# Editing an antibody Fv against bacterial acylphosphatase

Target, bacterial acylphosphatase: MQGAVLIEARRIRVTGRVQGVGFRYFSCEQARRQGLLGWVQNEPDGAVTGWLQGNTEAVQRMLLWLEQGPDAARVLLLEVETCELDPGLQGFDIRR

Starting Fv: VH: QVQLKQSGPGLVQPSQSLSITCTVSGFSFIFYTIHWVRQSPGKGLEWLGLINRRGNTAYSPAFISRLSISEDNSKSQVFFKMNSLQADDTAIYFCARTKILDGKSNFVYWGQGTSVTVSS VL: DIVMTQSQKFMSTTVGDRVSITCKASQNINNYLAWYQQKPGQSPKLLIYSASNRNTGVPDRFTGSGSGTDFTLTISNMQSEDLADYFCQQSYKPLSATFGGGTKLEIK

Folding the sequences together gives this model.
Amino acid sequence: MQGAVLIEARRIRVTGRVQGVGFRYFSCEQARRQGLLGWVQNEPDGAVTGWLQGNTEAVQRMLLWLEQGPDAARVLLLEVETCELDPGLQGFDIRR
Amino acid sequence: QVQLKQSGPGLVQPSQSLSITCTVSGFSFIFYTIHWVRQSPGKGLEWLGLINRRGNTAYSPAFISRLSISEDNSKSQVFFKMNSLQADDTAIYFCARTKILDGKSNFVYWGQGTSVTVSS
Amino acid sequence: DIVMTQSQKFMSTTVGDRVSITCKASQNINNYLAWYQQKPGQSPKLLIYSASNRNTGVPDRFTGSGSGTDFTLTISNMQSEDLADYFCQQSYKPLSATFGGGTKLEIK
Repeated sequence: MQGAVLIEARRIRVTGRVQGVGFRYFSCEQARRQGLLGWVQNEPDGAVTGWLQGNTEAVQRMLLWLEQGPDAARVLLLEVETCELDPGLQGFDIRR
Repeated sequence: QVQLKQSGPGLVQPSQSLSITCTVSGFSFIFYTIHWVRQSPGKGLEWLGLINRRGNTAYSPAFISRLSISEDNSKSQVFFKMNSLQADDTAIYFCARTKILDGKSNFVYWGQGTSVTVSS
Repeated sequence: DIVMTQSQKFMSTTVGDRVSITCKASQNINNYLAWYQQKPGQSPKLLIYSASNRNTGVPDRFTGSGSGTDFTLTISNMQSEDLADYFCQQSYKPLSATFGGGTKLEIK
């Protein structure tokens, strides 16, 4: 029997050498491949923040990917919290 | 509901080691980071270090030579160990977790604290 | 490291007063400034984040202001439950967070 597909939303914050290394580009590519809605954005303190929304398995795969990041990145810290769904999201975007 | 509970001894002899356990509950445990902060009468609040779910650590330079943070994710526990304690290490030791507010990390979730006295 | 300085270690006040607690950063931290309240025997409680945003459940009488290097926590209409220690903290460098030395509010 197939189980129900659950939809969730997560707010994220990634710390380390994560700006200027293609992190947002590769994150956006990975999230779109997983069928996720949301965004990623650089913060003035050097972090990358974002929003991941979609089925639970896709969100979990994306979170595991974010712990490593692309080859040029060095992820030191990934913070995650549960959020209410945002019904206004239409795709996955890079925000500045 | 996020909760952080601490355990460990309150009285330590000089030059001995301090060990504190932080047990975390109230959230799905795939990704978390635990910070350690101490509070002393002379220096106030000092950030000591962190550990993430994968066991990666970062330590304050002032403590890196004698601080070790480790984890057992199967028990939802983080272990804090500091060696070579001296009298000025007398403090309340906290584990803490941040919350993302306005894109920033803020210490919202705190353990109850472990009061540690280093007697001469 | 970014040094956070609270020049007033103790402040005497009475219920109903307006109290201002200052915090200075050794370099520009934009609005990456938090304020914490701590009562005896308790863990710190987040009051203000991003210099001026009140955390959930924090009364309107607590106001944060400032940016860059100079920050102020103002308590209007001081209440007896507001007698506590108050600490600022920079989050501009999150892996090297630093705190001010604290300001203790006391009854005259």

Numbering is sequential along each chain. Binder residues are marked VH or VL; all others belong to the target.

The site spans strands bearing Arg13, Leu77, Glu79, Val80 and Glu81, a helix bearing Leu63 and Glu67, and a loop bearing Pro44 and Asp45. Initially, CDR-H3 lies against the strands, CDR-H1 and CDR-H2 reach the helix, and CDR-L1 meets the loop.

Structures and outcomes alike are computed: each verdict comes from scoring a predicted interface, not from an experiment.

## VL K93G

Problem: What happens when this CDR-L3 lysine becomes glycine?

Solution: The design ranks higher than the start and becomes the working design. Neither residue holds a steady contact with the target, so contacts do not explain the gain. The loop may benefit from extra flexibility or from shedding a charge.

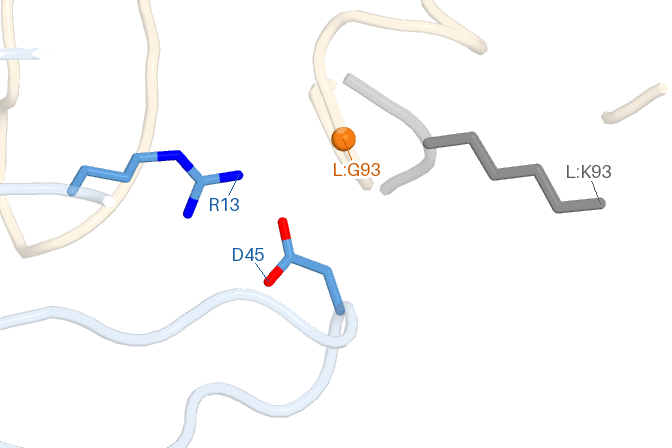
VL K93G, with the old side chain gray, the new residue orange, and target Arg13 and Asp45 blue. In every panel, a dashed line is a polar contact in that particular model; the text goes by what most predictions agree on, which may be fewer bonds.

## VH F31Y and VH R53H

Problem: How does an added hydroxyl in CDR-H1 fare alongside histidine for arginine in CDR-H2?

Solution: The pair is superior by the score, and both edits are kept. VH Tyr31 rests against Leu63, Leu78 and Val80 as phenylalanine does, preserving a ring on this hydrophobic patch. VH His53 grazes Glu67, whereas the arginine has no lasting contact. Either edit could account for the gain.

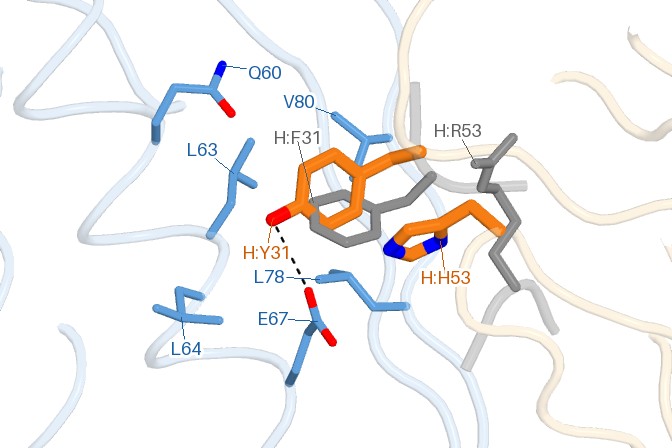
VH F31Y and VH R53H with target Gln60, Leu63, Leu64, Glu67, Leu78 and Val80.

## VH R54Y

Problem: What does tyrosine do in place of the neighboring CDR-H2 arginine?

Solution: The rank is about the same, and VH Arg54 stays. Tyrosine still lies against Glu67 but cannot form the salt bridge. New packing elsewhere, VH Tyr31 with Arg10 and VH Leu50 with Leu77, may offset that loss.

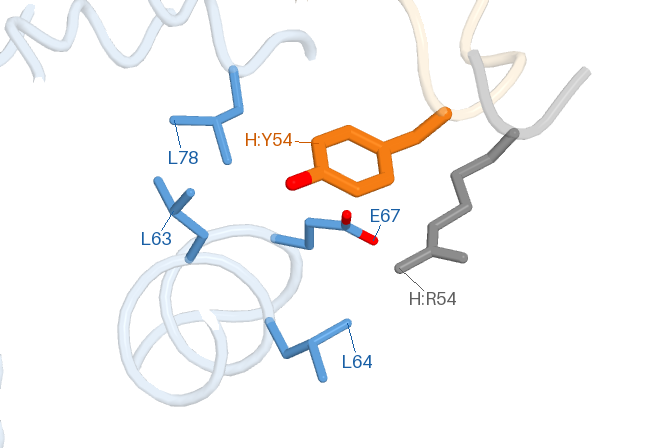
VH R54Y with target Leu63, Leu64, Glu67 and Leu78.

## VH S105N and VL S91N

Problem: What if serines in CDR-H3 and CDR-L3 both become asparagine?

Solution: Together the edits are expected to hurt, and neither is kept. VH Ser105 hydrogen-bonds to both Arg13 and Glu79, while asparagine retains only Glu79. VL residue 91 brushes Asp45 either way, and Leu77 trades VH Thr33 for VL Leu95. A compact hydroxyl may fit better between the two charged partners, though the VL edit could also contribute.

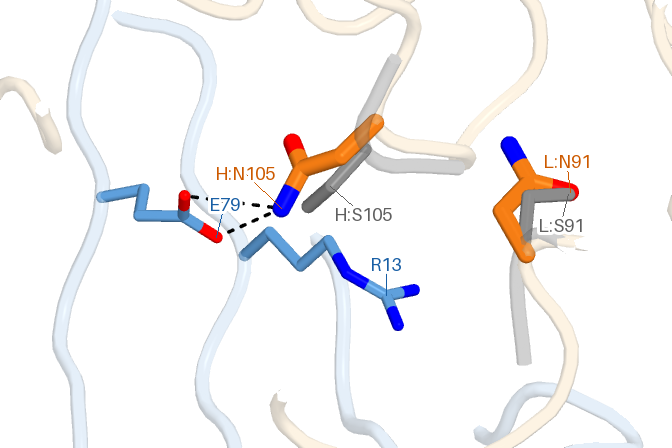
VH S105N and VL S91N with target Arg13 and Glu79.

## VH K104M and VL P94A

Problem: What follows from removing a CDR-H3 charge and a CDR-L3 proline?

Solution: The design ranks about level, leaving the working design unchanged. Methionine, like lysine, only skims Arg13, and alanine loses proline's faint contact with Thr15. VH Leu50 gains packing with Leu77, and VL Leu95 with Thr15. Both edited side chains appear peripheral.

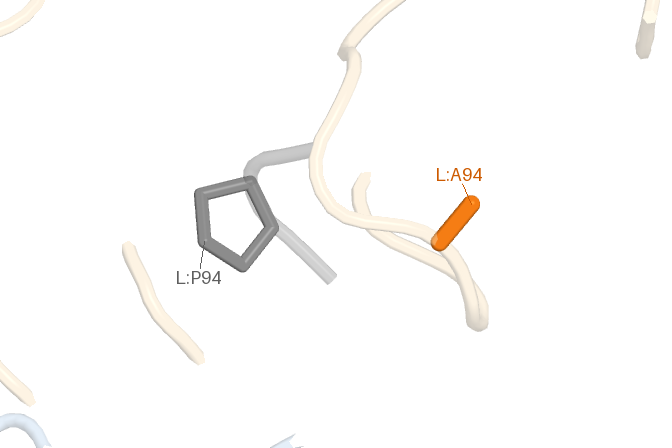
VL P94A, with the old binder laid onto the new pose and no target residue close enough to draw.

## VL G93D

Problem: How does aspartate compare with the glycine now in CDR-L3?

Solution: It ranks lower, so glycine remains. A glancing contact with Asp45 disappears, along with the hydrogen bond from VL Tyr92 to the Pro44 backbone. Leu77 exchanges VH Thr33 for VH Leu50. Asp45 might repel aspartate, but lysine also trails glycine, suggesting that the loop prefers a small, flexible residue.

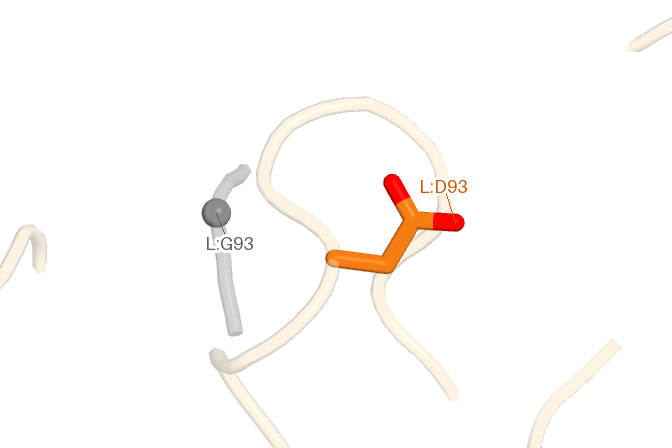
VL G93D, with the old binder overlaid on the new pose and no target residue within drawing range.

## VH Y31L

Problem: What happens when leucine replaces this CDR-H1 ring?

Solution: The design is inferior by the score and is set aside. Tyrosine spans Leu63, Leu78 and Val80; leucine reaches only Val80, although VH Leu50 picks up Leu77. The patch seems to need breadth as well as hydrophobicity.

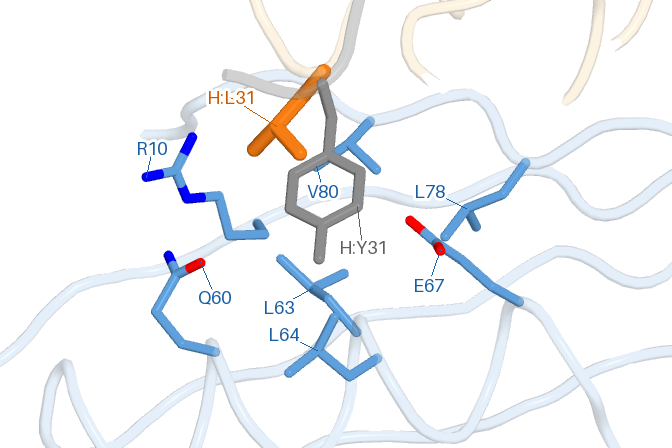
VH Y31L with target Arg10, Gln60, Leu63, Leu64, Glu67, Leu78 and Val80.

## VL L95F

Problem: How does a larger hydrophobic side chain fare in CDR-L3?

Solution: The rank hardly moves, and leucine is retained. Leucine just reaches Leu76, whereas phenylalanine settles against Leu76 and Leu77. Hydrogen bonds also appear from VH Tyr31 to Gln60 and from VL Tyr32 to the Asp45 backbone. Extra contacts alone do not guarantee a higher rank.

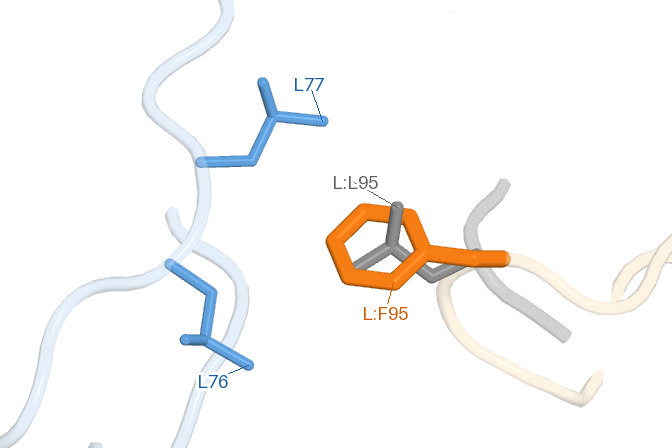
VL L95F with target Leu76 and Leu77.

## VH H53F and VH K104I

Problem: What if CDR-H2 and CDR-H3 each gain a hydrophobic residue?

Solution: This pair ranks lower and is dropped. Phenylalanine trades histidine's light contact with Glu67 for packing against Leu78 and Val80; isoleucine grazes Arg13 as lysine does. VH Tyr31, VH Leu50 and VH Asn52 gain contacts, but VH Thr33 loses Leu77, VH Ile100 loses Glu79, and VH Ser105 loses its bond to Arg13. A closer fit at CDR-H2 may come at the expense of CDR-H3, though neither edit is isolated.

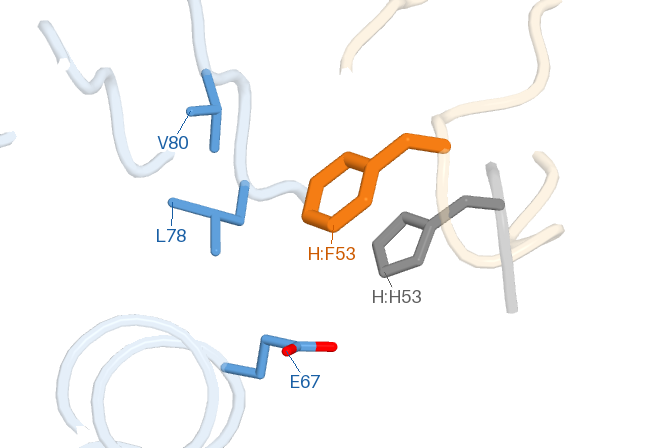
VH H53F with target Glu67, Leu78 and Val80.

## VH T33D and VH S105G

Problem: What comes of aspartate in CDR-H1 combined with glycine in CDR-H3?

Solution: The design ranks far lower and is discarded. Its pose is too uncertain for new contacts to be read. In the working design, VH Thr33 meets Leu77 and VH Ser105 bonds to Arg13 and Glu79. A charge beside leucine, the missing serine hydroxyl, or both could be responsible.

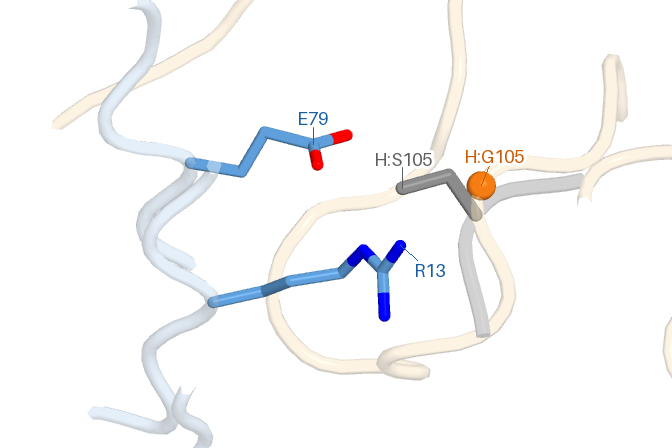
VH S105G, laid onto the earlier design's pose, with target Arg13 and Glu79.

## VH T98N

Problem: How does an amide compare with a hydroxyl at this CDR-H3 position?

Solution: The edit is expected to hurt, so threonine stays. Both residues hydrogen-bond to Glu79, but with asparagine VH Ser105 loses Arg13 and VH Thr33 loses Leu77. New contacts from VH Tyr31, VH Leu50 and VL Tyr32 apparently do not compensate. Threonine's branched shape may help position its neighbors.

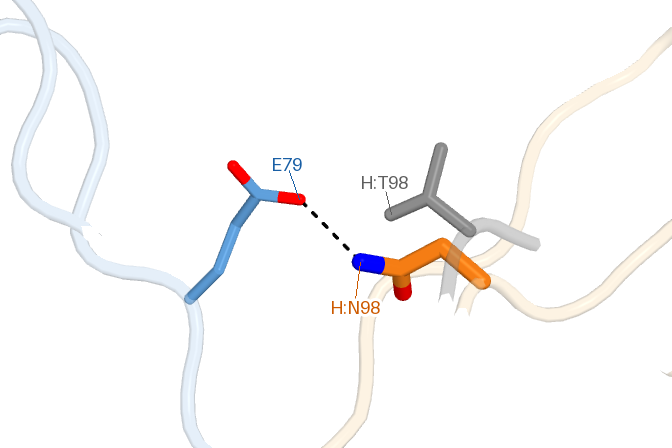
VH T98N with target Glu79.

## VH Y32W

Problem: What does enlarging this CDR-H1 aromatic residue do?

Solution: The design ranks higher, and tryptophan joins the working design. Neither ring touches the target consistently, so direct contacts offer no explanation. Tryptophan might support the binder's own loops.

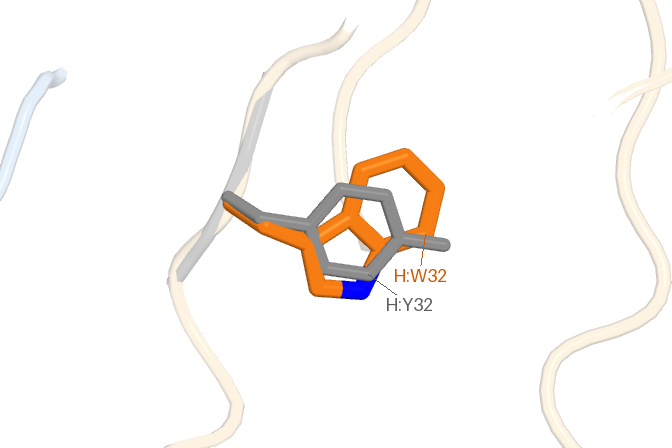
VH Y32W, with no target residue near enough to draw.

## VH K99H

Problem: What if this CDR-H3 lysine becomes histidine?

Solution: The result is far inferior by the score, and lysine is retained. VH Lys99 lies against Glu81, while histidine finds no stable partner. The pose shifts: VH Tyr31 loses its hydrogen bond to Glu67 and its packing with Leu78, and VL Tyr92 loses its bond to the Pro44 backbone. Lysine's reach and positive charge probably suit the acidic Glu81.

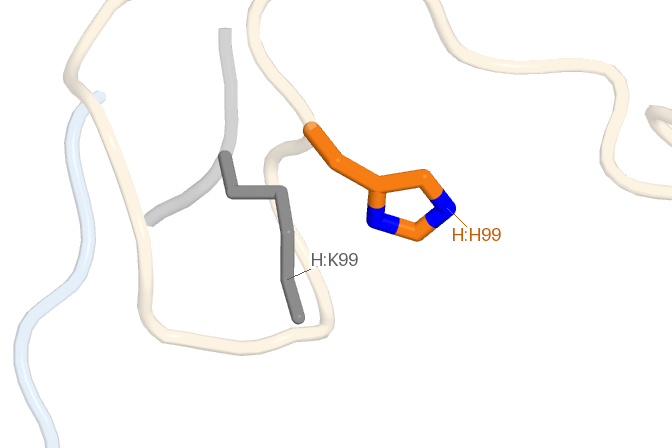
VH K99H, with the old binder laid onto the new pose and no target residue close enough to show.

## VH G103Q and VL L95H

Problem: How do glutamine in CDR-H3 and histidine in CDR-L3 fare together?

Solution: They rank far lower, and neither is kept. No reliable pose emerges. Beforehand, VH Gly103 bonds through its backbone to Arg13, and VL Leu95 rests on Leu76. Glutamine may crowd that close approach, or histidine may suit the hydrophobic contact poorly; the effects cannot be separated.

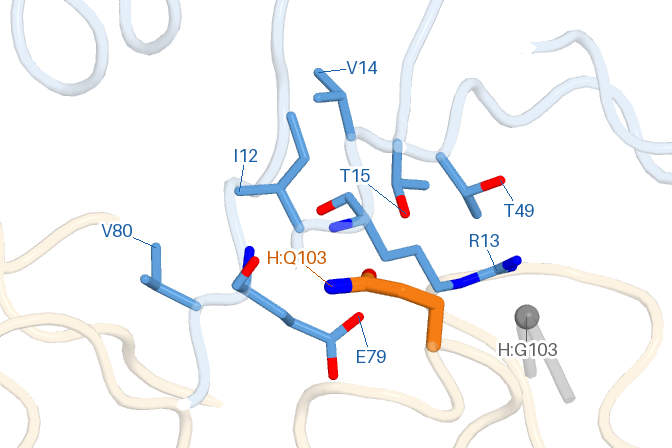
VH G103Q, laid onto the earlier design's pose, with target Ile12, Arg13, Val14, Thr15, Thr49, Glu79 and Val80.

## VH N56R and VL A97M

Problem: What results from longer side chains in CDR-H2 and CDR-L3?

Solution: The pair is expected to help, and both edits are carried forward. Unlike asparagine, VH Arg56 makes light contact with Glu67 and Val75. VL residue 97 has no steady target contact in either form. Attraction to Glu67 is plausible, but the credit belongs to the pair.

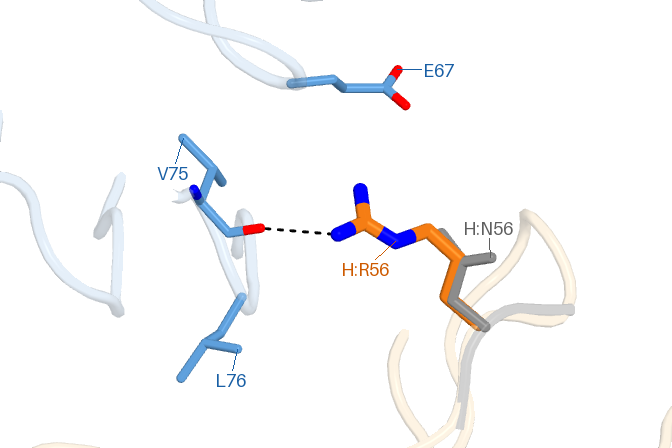
VH N56R with target Glu67, Val75 and Leu76.

## The final design and what the target wants

The best design combines VH F31Y, Y32W, R53H and N56R with VL K93G and A97M, and ranks far higher than the start.

Final Fv: VH: QVQLKQSGPGLVQPSQSLSITCTVSGFSFIYWTIHWVRQSPGKGLEWLGLINHRGRTAYSPAFISRLSISEDNSKSQVFFKMNSLQADDTAIYFCARTKILDGKSNFVYWGQGTSVTVSS VL: DIVMTQSQKFMSTTVGDRVSITCKASQNINNYLAWYQQKPGQSPKLLIYSASNRNTGVPDRFTGSGSGTDFTLTISNMQSEDLADYFCQQSYGPLSMTFGGGTKLEIK

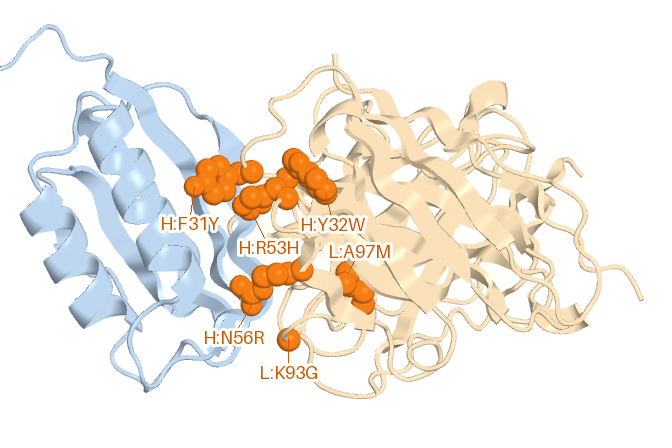
The final complex, with the target pale blue, the binder pale orange, and side chains that differ from the start as orange spheres.

In the confidently predicted interface, CDR-H3 holds the strands. VH Ile100 lies across Arg11, Ile12, Arg13, Glu79 and Glu81. Around it, the predictions favor threonine at VH 98 for Glu79 and a long, positive side chain at VH 99 for Glu81. Paired edits also suggest keeping glycine at VH 103 for Arg13 and a small hydroxyl at VH 105 to bridge Arg13 and Glu79.

Elsewhere, the predictions favor a broad aromatic ring at VH 31 over Leu63 and Val80, tryptophan at VH 32 and glycine at VL 93. VH Thr33 meets Leu77, while VL Tyr32 and VL Tyr92 hold the Pro44–Asp45 loop. VH Arg54 pairs with Glu67, though tyrosine serves about as well.

The modelled results argue against shrinking VH 31, charging VL 93, or accepting new contacts at the cost of CDR-H3's hydrogen bonds to Arg13.